# Supplementary Note: Substitutions at the Interface Between an Antibody Fv and a Heavy-Metal-Associated Domain

## The target and its site

The target is a heavy-metal-associated domain-containing protein from Acidobacteriota. Domains of this family typically bind metal ions through a pair of cysteines, here Cys12 and Cys15.

Target sequence: MKAELNISGMHCESCAADIQETLAETAGVSYAQVSYNDRQAIVDFDENTVQQATILKKIQDLGYTATIAGELQSGVGA

The site centres on the helix that follows Cys12. It offers acidic residues (Glu13, Asp18, Glu21, Glu25), small ones (Ser14, Ala17, Ala24) and polar Gln20. Beside it lie the strand residues Ser30 to Gln33 and a patch formed by Asp61, Leu62 and Tyr64.

The binder is an antibody Fv. HC and LC mark residues of its heavy and light chains, numbered sequentially along each chain; residues without a tag belong to the target.

Starting binder, heavy and light chains: VH: EVQLVESGGGVVQPGGSLRLSCAASGFTFDDKRMSWIRQAPGKGLEWVSGINHNGIKIYYRDSVKGRFTISRDNSRKTLYLQMNSLRAEDTAVYYCARSKVGGGTKTIFDYWGQGTTVTVSS VL: DIVMTQTPLSLPVTPGEPASISCRSNQDLTNKQGVNLLEWYLQKPGQSPRLLIYKASNRASGVPDRFSGSGAGTDFTLRISRVEAEDVGVYYCMQALKRPYTFGQGTKVDIK

Predicted starting complex, target first:
Amino acid sequence: MKAELNISGMHCESCAADIQETLAETAGVSYAQVSYNDRQAIVDFDENTVQQATILKKIQDLGYTATIAGELQSGVGA
Amino acid sequence: EVQLVESGGGVVQPGGSLRLSCAASGFTFDDKRMSWIRQAPGKGLEWVSGINHNGIKIYYRDSVKGRFTISRDNSRKTLYLQMNSLRAEDTAVYYCARSKVGGGTKTIFDYWGQGTTVTVSS
Amino acid sequence: DIVMTQTPLSLPVTPGEPASISCRSNQDLTNKQGVNLLEWYLQKPGQSPRLLIYKASNRASGVPDRFSGSGAGTDFTLRISRVEAEDVGVYYCMQALKRPYTFGQGTKVDIK
Repeated sequence: MKAELNISGMHCESCAADIQETLAETAGVSYAQVSYNDRQAIVDFDENTVQQATILKKIQDLGYTATIAGELQSGVGA
Repeated sequence: EVQLVESGGGVVQPGGSLRLSCAASGFTFDDKRMSWIRQAPGKGLEWVSGINHNGIKIYYRDSVKGRFTISRDNSRKTLYLQMNSLRAEDTAVYYCARSKVGGGTKTIFDYWGQGTTVTVSS
Repeated sequence: DIVMTQTPLSLPVTPGEPASISCRSNQDLTNKQGVNLLEWYLQKPGQSPRLLIYKASNRASGVPDRFSGSGAGTDFTLRISRVEAEDVGVYYCMQALKRPYTFGQGTKVDIK
């Protein structure tokens, strides 16, 4: 499953690095990319191992606000 | 010019306490991860503790957990290490170090202070 | 914890000759992006450590080009192409892959 998140409260590259490191270390997350410039994260995760709400809570525990910008299914090309 | 200046070292008996400070200047302090690294006399380098830019993520090596507390005051551009229940094996020079962040580089200690000496002896 | 092992622990050198220091880890130091998170530091006598190399092979700013790093995975080498008298001190490798960050034991480079 793929989620696109809006993140507010980031003021430097260190903010994005902390979020990305935390998400990448979370069981069930296979990919995490956090963009400071875009104020966004892209997260691929296994919904049987970790829930979207848990991902949001981890970002909030770091001191940021995270919301769902869009929910994308892991695509399979034709 | 980046500068890191440690202070607060001294001689203390086992079981005692000391508070180390590291005054930072010449860079945007609240954007940087910081660490304490120590070196016992005649020995190698040992990472002790780290703190992220806003103080929410804090890490310790196991041998100091529960005894040492890392903190930072971004308005004063200062890093701290409160050391309680000191033991002889804590005797070392303590360095503060700035970590480089961003660009795929997670932890590089690109600037170090001069160190402050802690001696724990009876 | 990731264990870093340096060899040799003592390296007597003659100025003008090459020198090499080996660093081995008990775990692969490659991150998910394929970057080797291995660093080299020099501590000259009476001084604080100084960054030489990061990401296994990148020289830090102000580091002479006679210093080079190589290796991948678990095996890394610091090479000095021509040793100068100012290069004496203790060299440490450090893994930056995961906390606690850990150093090798150090290699003391000294003039014969």

In the starting model, HC Arg33 forms salt bridges with Asp18 and Glu21, and LC Arg99 forms one with Glu21. HC Asn52 and HC His53 both hydrogen-bond to Asp18, while HC Ile56 and HC Lys57 rest against Leu62. All structures and all changes in binding described here are computed, not measured. Each variant is compared with the incumbent, the best design so far.

## The second heavy-chain loop beside Leu62

The first variant places glycine in place of HC Ile56, in CDR-H2. If this substitution were made, binding of this binder to the target would probably be untouched, and the starting design remains the incumbent. Isoleucine rests against Leu62, whereas glycine, with no side chain, makes no lasting contact. HC Val101 gains a contact with Ala17 in the model, which may offset the loss.

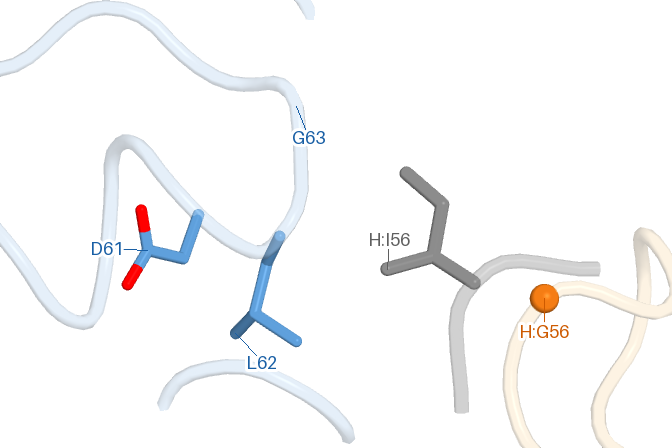
Close-up of glycine (orange) in place of HC Ile56 (gray), with target residues Asp61, Leu62 and Gly63 in blue. Each close-up shows one of several predicted models, with close polar atoms joined by dashes; the text follows the consensus of the predictions, so the two can differ.

The next variant carries leucine in place of HC Lys57, one position further along the same loop. Relative to the incumbent, this substitution is predicted to make the interaction with the target stronger, and the variant becomes the new incumbent. Lysine lies against Leu62; leucine keeps that contact and adds one with Asp18. Leucine's nonpolar shape probably suits Leu62 better than a charged chain does.

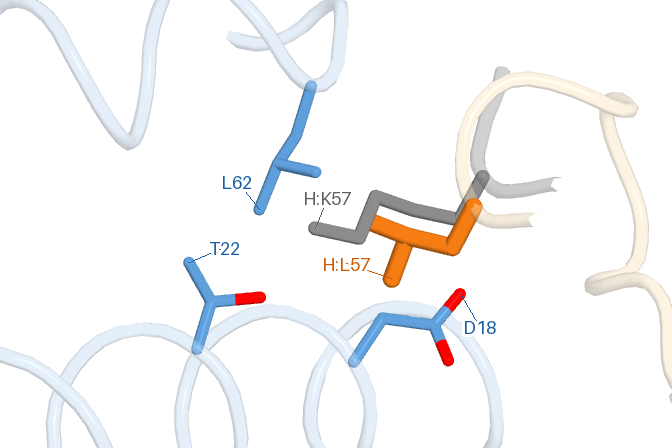
Close-up of leucine in place of HC Lys57, with target residues Asp18, Thr22 and Leu62.

## The first and second heavy-chain loops together

A variant with four substitutions follows: glycine in place of HC Asp31, leucine in place of HC Asn52, histidine in place of HC Asn54 and histidine in place of HC Gly103. Its affinity for the target is estimated to be far lower than that of the incumbent, which is retained. In the incumbent, HC Asp31 hydrogen-bonds to His11 and touches Cys12, HC Asn52 hydrogen-bonds to Asp18, and the HC Asn54 side chain hydrogen-bonds to the backbone of Leu62. HC Gly103 has no lasting contact. The variant has no reliably modelled binding position, so its new contacts cannot be read. Losing polar groups at HC31 and HC52 may contribute, but the four changes cannot be separated.

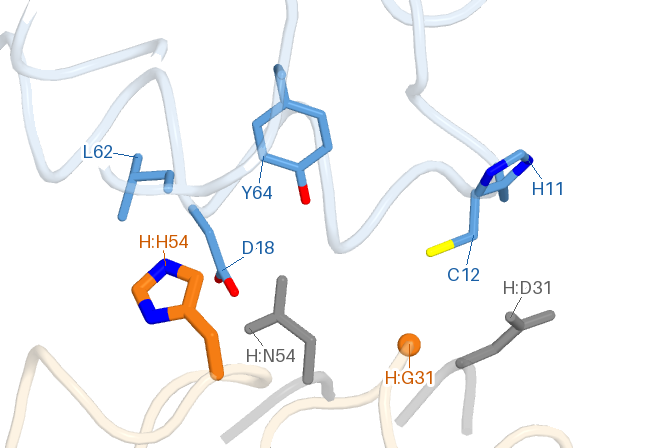
Close-up of glycine in place of HC Asp31 and histidine in place of HC Asn54, with target residues His11, Cys12, Asp18, Leu62 and Tyr64.

Another four-part variant combines proline in place of HC Arg33, leucine in place of HC Asn52, aspartate in place of HC Gly103 and histidine in place of LC Lys32. Introduced into the binder together, these substitutions give a predicted affinity that is severely compromised, and the incumbent stands. HC Arg33 had supplied salt bridges to Asp18 and Glu21, HC Asn52 a hydrogen bond to Asp18, and LC Lys32 only a marginal contact with Ser30. Again the model cannot place the variant with confidence. An added negative charge at HC103 is a plausible liability near so acidic a helix, though no single change can be blamed.

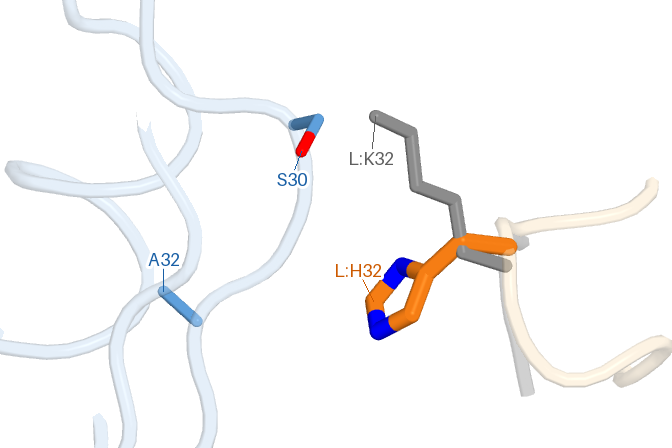
Close-up of histidine in place of LC Lys32, the variant laid onto the earlier design's pose, with target residues Ser30 and Ala32.

The following variant has leucine in place of HC Asp30, asparagine in place of HC Asp31, leucine in place of HC Asn52 and aspartate in place of HC Leu57. Mutant in all four positions, the binder has its predicted target binding greatly diminished, so the incumbent is unchanged. HC Leu57 had covered Asp18 and Leu62, and HC Asn52 had bonded to Asp18; HC Asp31 had met His11 and Cys12, with HC Asp30 only grazing His11. No trustworthy placement exists for the variant. Aspartate at HC57 would bring a negative charge towards Asp18, a likely but unisolated penalty.

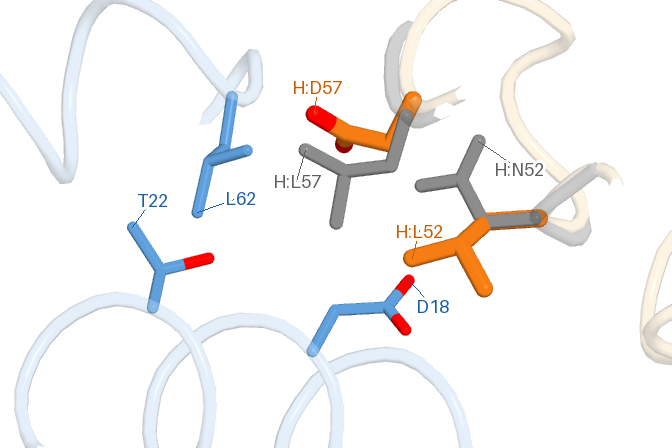
Close-up of aspartate in place of HC Leu57 and leucine in place of HC Asn52, the variant laid onto the earlier design's pose, with target residues Asp18, Thr22 and Leu62.

The next variant changes one residue, with threonine in place of HC Asn54. If this substitution were made, binding of this binder to the target would probably be improved, and the variant becomes the incumbent. The asparagine side chain's hydrogen bond to the Leu62 backbone disappears, and threonine only skims Tyr64. Elsewhere, the HC Asp31 backbone gains a hydrogen bond to Ser14 and LC Arg99 a salt bridge with Glu25, while HC Asp31 loses its bond to His11 and HC His53 its bond to Tyr64. The gains may outweigh the losses, but the contacts alone do not settle why.

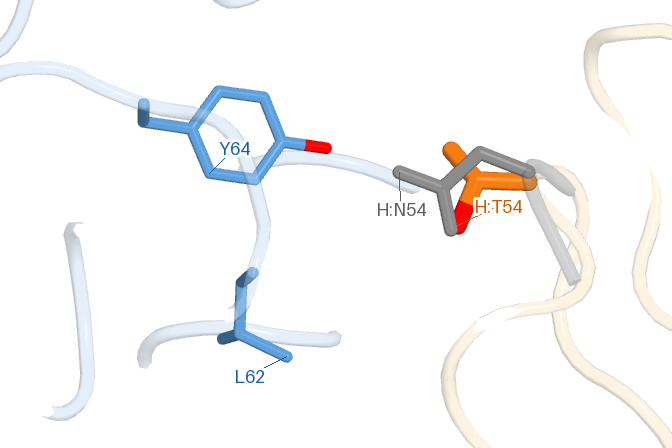
Close-up of threonine in place of HC Asn54, with target residues Leu62 and Tyr64.

## The acidic helix and the loops that face it

Here alanine in place of HC Val101, leucine in place of HC Thr105, arginine in place of HC Lys106 and isoleucine in place of LC Arg99 are combined. Relative to the incumbent, the set is predicted to make the interaction with the target much weaker, and it is not carried forward. HC Val101 had rested against Ser14 and Ala17; alanine keeps no lasting contact. LC Arg99 had bridged Glu21 and Glu25, and isoleucine, being uncharged, cannot. HC Arg106 bridges both glutamates where lysine bridged Glu25 alone, and the HC Leu105 backbone hydrogen-bonds to Glu21. These gains evidently do not compensate, though the share of each loss is unknown.

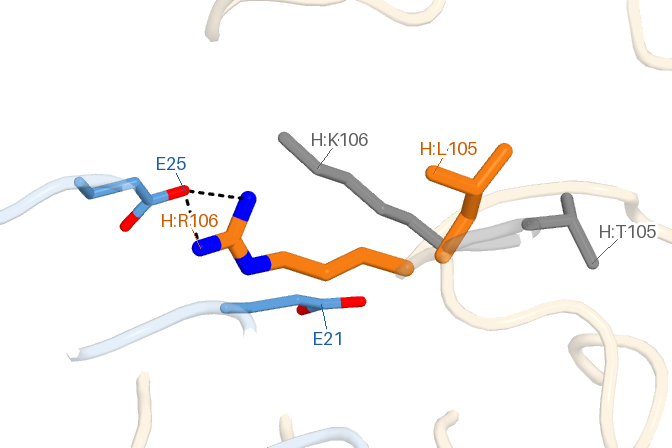
Close-up of arginine in place of HC Lys106 and leucine in place of HC Thr105, with target residues Glu21 and Glu25.

The next combination is phenylalanine in place of HC Arg33, isoleucine in place of HC Thr107, leucine in place of HC Ile108 and threonine in place of LC Lys32. The variant's affinity for the target is estimated to be higher than that of the incumbent, and it takes over that role. HC Arg33's salt bridges to Asp18 and Glu21 vanish, and phenylalanine makes no lasting contact. HC107 and HC108 touch nothing steadily before or after. LC Thr32, however, settles against Ala24, Ser30 and Tyr31, where lysine made only slight contacts. HC Lys106 gains a salt bridge with Glu21, which may help replace the lost charge pairing, and LC Gln33 gains a hydrogen bond to Gln20. Which substitution matters most is not resolved.

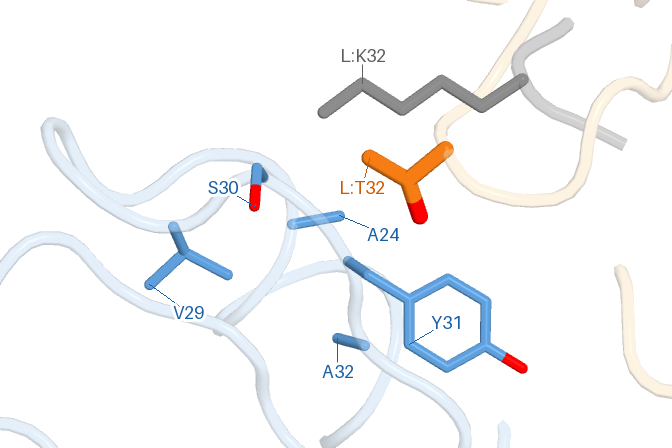
Close-up of threonine in place of LC Lys32, with target residues Ala24, Val29, Ser30, Tyr31 and Ala32.

A further variant joins valine in place of HC Ile56, glycine in place of HC Val101, aspartate in place of HC Gly104 and aspartate in place of LC Gln33. Introduced together, they give a predicted affinity that is badly compromised, and the incumbent is kept. In the incumbent, HC Val101 touches Glu13, Ser14 and Ala17, the HC Gly104 backbone hydrogen-bonds to Gln20, and the LC Gln33 side chain bonds to Gln20 and the Ala32 backbone while lying against Tyr31. HC Ile56 rests on Leu62. The variant has no dependable modelled position. Two new negative charges facing an acidic site are a probable handicap, though not a proven cause.

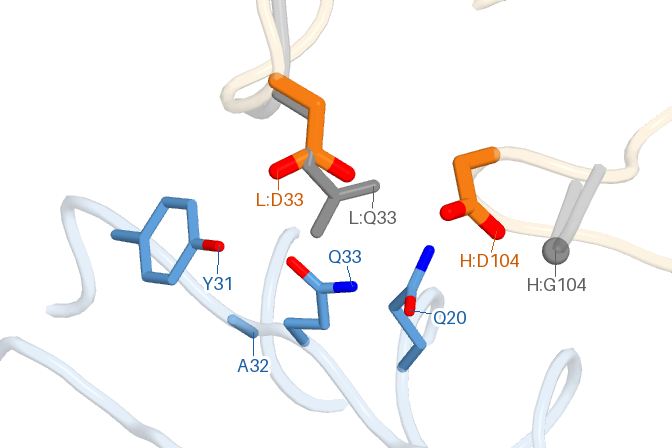
Close-up of aspartate in place of LC Gln33 and aspartate in place of HC Gly104, the variant laid onto the earlier design's pose, with target residues Gln20, Tyr31, Ala32 and Gln33.

## Single positions around the helix

This variant puts lysine in place of HC Leu57. Mutant at this one position, the binder has its predicted target binding strongly diminished, and the incumbent holds. Lysine still lies against Leu62 and gains a salt bridge with Glu25, but it gives up Asp18. HC His53 also loses Cys12, and LC Thr32 loses Ala24. The new charge pairing seems not to repay the loss of a nonpolar side chain beside Leu62.

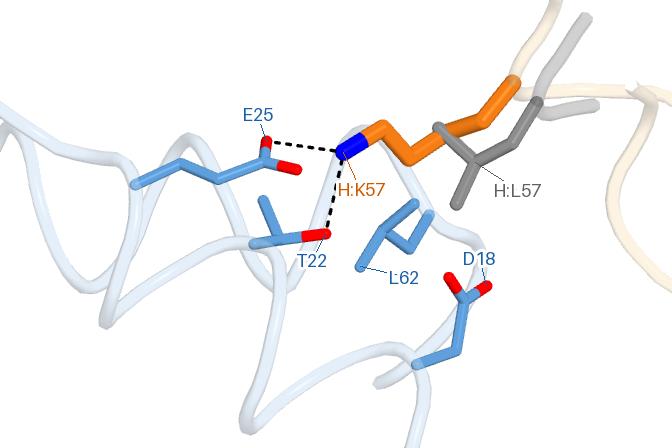
Close-up of lysine in place of HC Leu57, with target residues Asp18, Thr22, Glu25 and Leu62.

The next variant has leucine in place of LC Tyr101, in CDR-L3. If this substitution were made, binding of this binder to the target would probably be severely compromised, so it is set aside. Tyrosine has only a faint contact with Glu21, which leucine lacks, and LC Thr32 loses Ala24. These small changes do not explain so large a predicted drop.

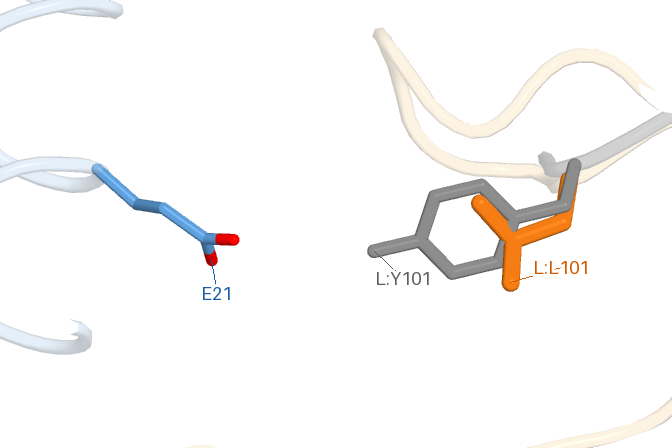
Close-up of leucine in place of LC Tyr101, with target residue Glu21.

At the tip of CDR-H3, the next variant carries arginine in place of HC Val101. Relative to the incumbent, this substitution is predicted to make the interaction with the target weaker, and the incumbent remains. Arginine gains salt bridges with Asp18 and Glu21 and keeps Ala17, but loses valine's contacts with Glu13 and Ser14. The HC Gly103 backbone gains a hydrogen bond to Glu13, while LC Thr32 loses Ala24 and LC Gln33 its bond to Gln20. A small nonpolar side chain probably fits here better than a long charged one, despite the acidic surroundings.

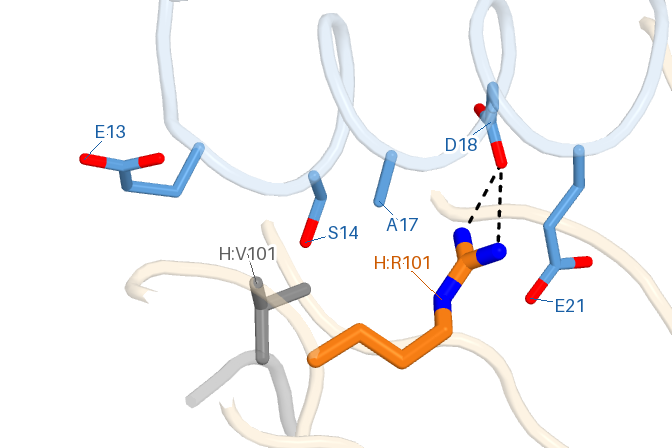
Close-up of arginine in place of HC Val101, with target residues Glu13, Ser14, Ala17, Asp18 and Glu21.

Four substitutions come next: arginine in place of HC His53, tyrosine in place of HC Leu57, alanine in place of HC Gly104 and arginine in place of LC Gln33. The variant's affinity for the target is estimated to be far lower than that of the incumbent, which is unchanged. HC His53 had touched Cys12, Ser14 and Cys15 and bonded to Asp18; HC Leu57, HC Gly104 and LC Gln33 had held the contacts already described. The model finds no reliable position for the variant. Larger side chains at all four positions may crowd the interface, but their effects cannot be told apart.

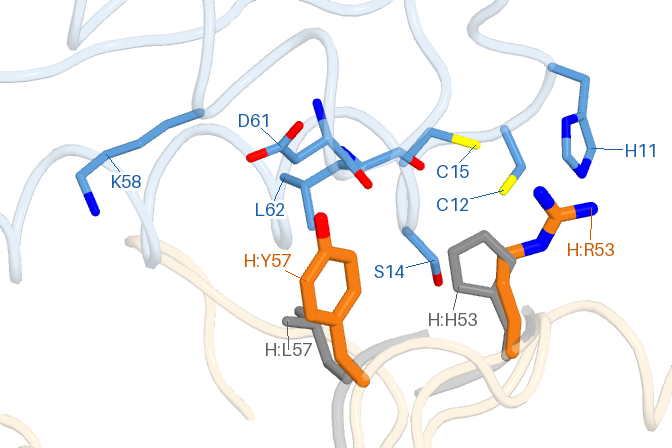
Close-up of arginine in place of HC His53 and tyrosine in place of HC Leu57, the variant laid onto the earlier design's pose, with target residues His11, Cys12, Ser14, Cys15, Lys58, Asp61 and Leu62.

Another variant has tyrosine in place of LC Thr32. Introduced into the binder, this substitution gives a predicted affinity that is conserved, and the incumbent is retained. Tyrosine keeps Ala24 and Tyr31, exchanges Ser30 for Ala32, and hydrogen-bonds to Gln20 and the Ala32 backbone. LC Gln33 loses its own bond to Gln20, so the exchange is plausibly neutral.

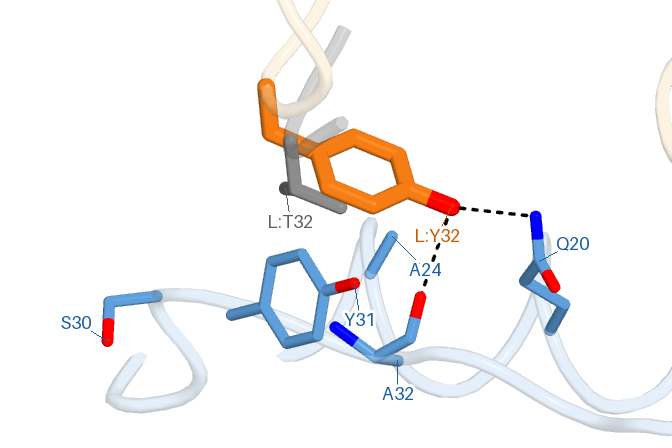
Close-up of tyrosine in place of LC Thr32, with target residues Gln20, Ala24, Ser30, Tyr31 and Ala32.

The next variant places isoleucine in place of HC Leu57. Mutant at this position, the binder has its predicted target binding greatly diminished, and the incumbent is kept. Isoleucine still touches Asp18 and Leu62, and LC Thr32 even gains a hydrogen bond to the Ala32 backbone. The contacts do not explain the result; a difference in side-chain shape is one possibility.

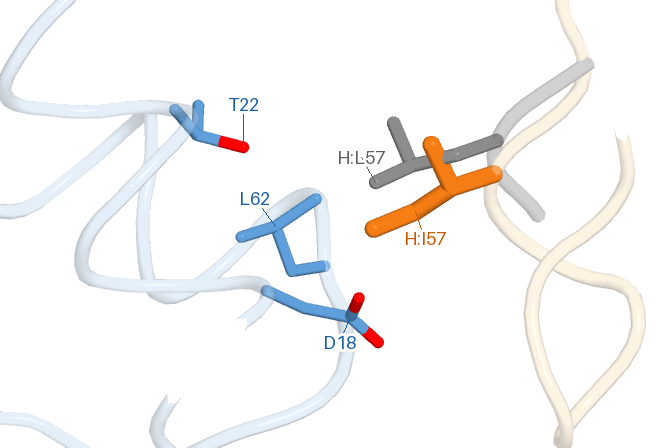
Close-up of isoleucine in place of HC Leu57, with target residues Asp18, Thr22 and Leu62.

## The final design

The overall best is the variant that introduced HC Phe33, HC Ile107, HC Leu108 and LC Thr32, on top of HC Leu57 and HC Thr54. It is predicted to bind far better than the starting design, with moderate confidence in its modelled interface.

Final binder, heavy and light chains: VH: EVQLVESGGGVVQPGGSLRLSCAASGFTFDDKFMSWIRQAPGKGLEWVSGINHTGILIYYRDSVKGRFTISRDNSRKTLYLQMNSLRAEDTAVYYCARSKVGGGTKILFDYWGQGTTVTVSS VL: DIVMTQTPLSLPVTPGEPASISCRSNQDLTNTQGVNLLEWYLQKPGQSPRLLIYKASNRASGVPDRFSGSGAGTDFTLRISRVEAEDVGVYYCMQALKRPYTFGQGTKVDIK

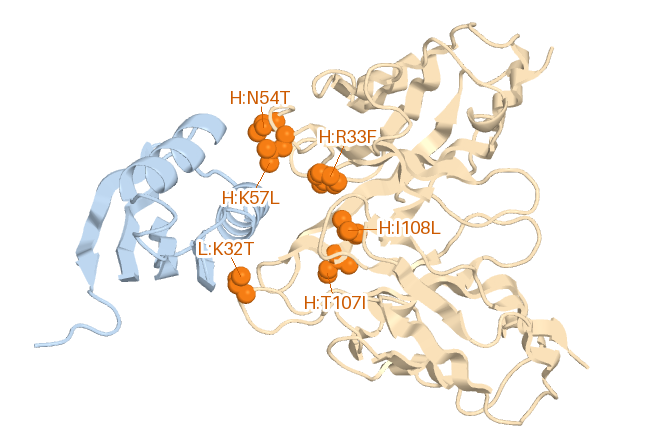
The whole final complex, target in pale blue and binder in pale orange, with side chains that differ from the starting design as orange spheres.

## What this target wants from a binder

The predictions favor leucine at HC57, beside Leu62 and Asp18. Lysine and isoleucine each do much worse there on their own, so neither added charge nor general greasiness is enough. At HC101, against Ser14 and Ala17, they favor valine over arginine; alanine and glycine appear only in failed combinations. Threonine is favored over asparagine at HC54, even though it forfeits a hydrogen bond.

The acidic helix appears to welcome positive charge from HC Lys106 and LC Arg99, although no variant tests either alone. HC Arg33 is evidently dispensable when the other changes made with it are present. Polar HC Asn52, HC His53 and LC Gln33 are best kept, since every combination that replaces them fails, but their individual worth is unproven. LC32 accepts threonine or tyrosine equally, and HC56 tolerated glycine in the starting design. LC Tyr101 should stay, for reasons the contacts do not reveal.

What the predictions advise against is swapping HC Leu57 even for a close relative, trading HC Val101 for a charged side chain and, more tentatively, adding negative charge near the helix or changing several contact residues at once.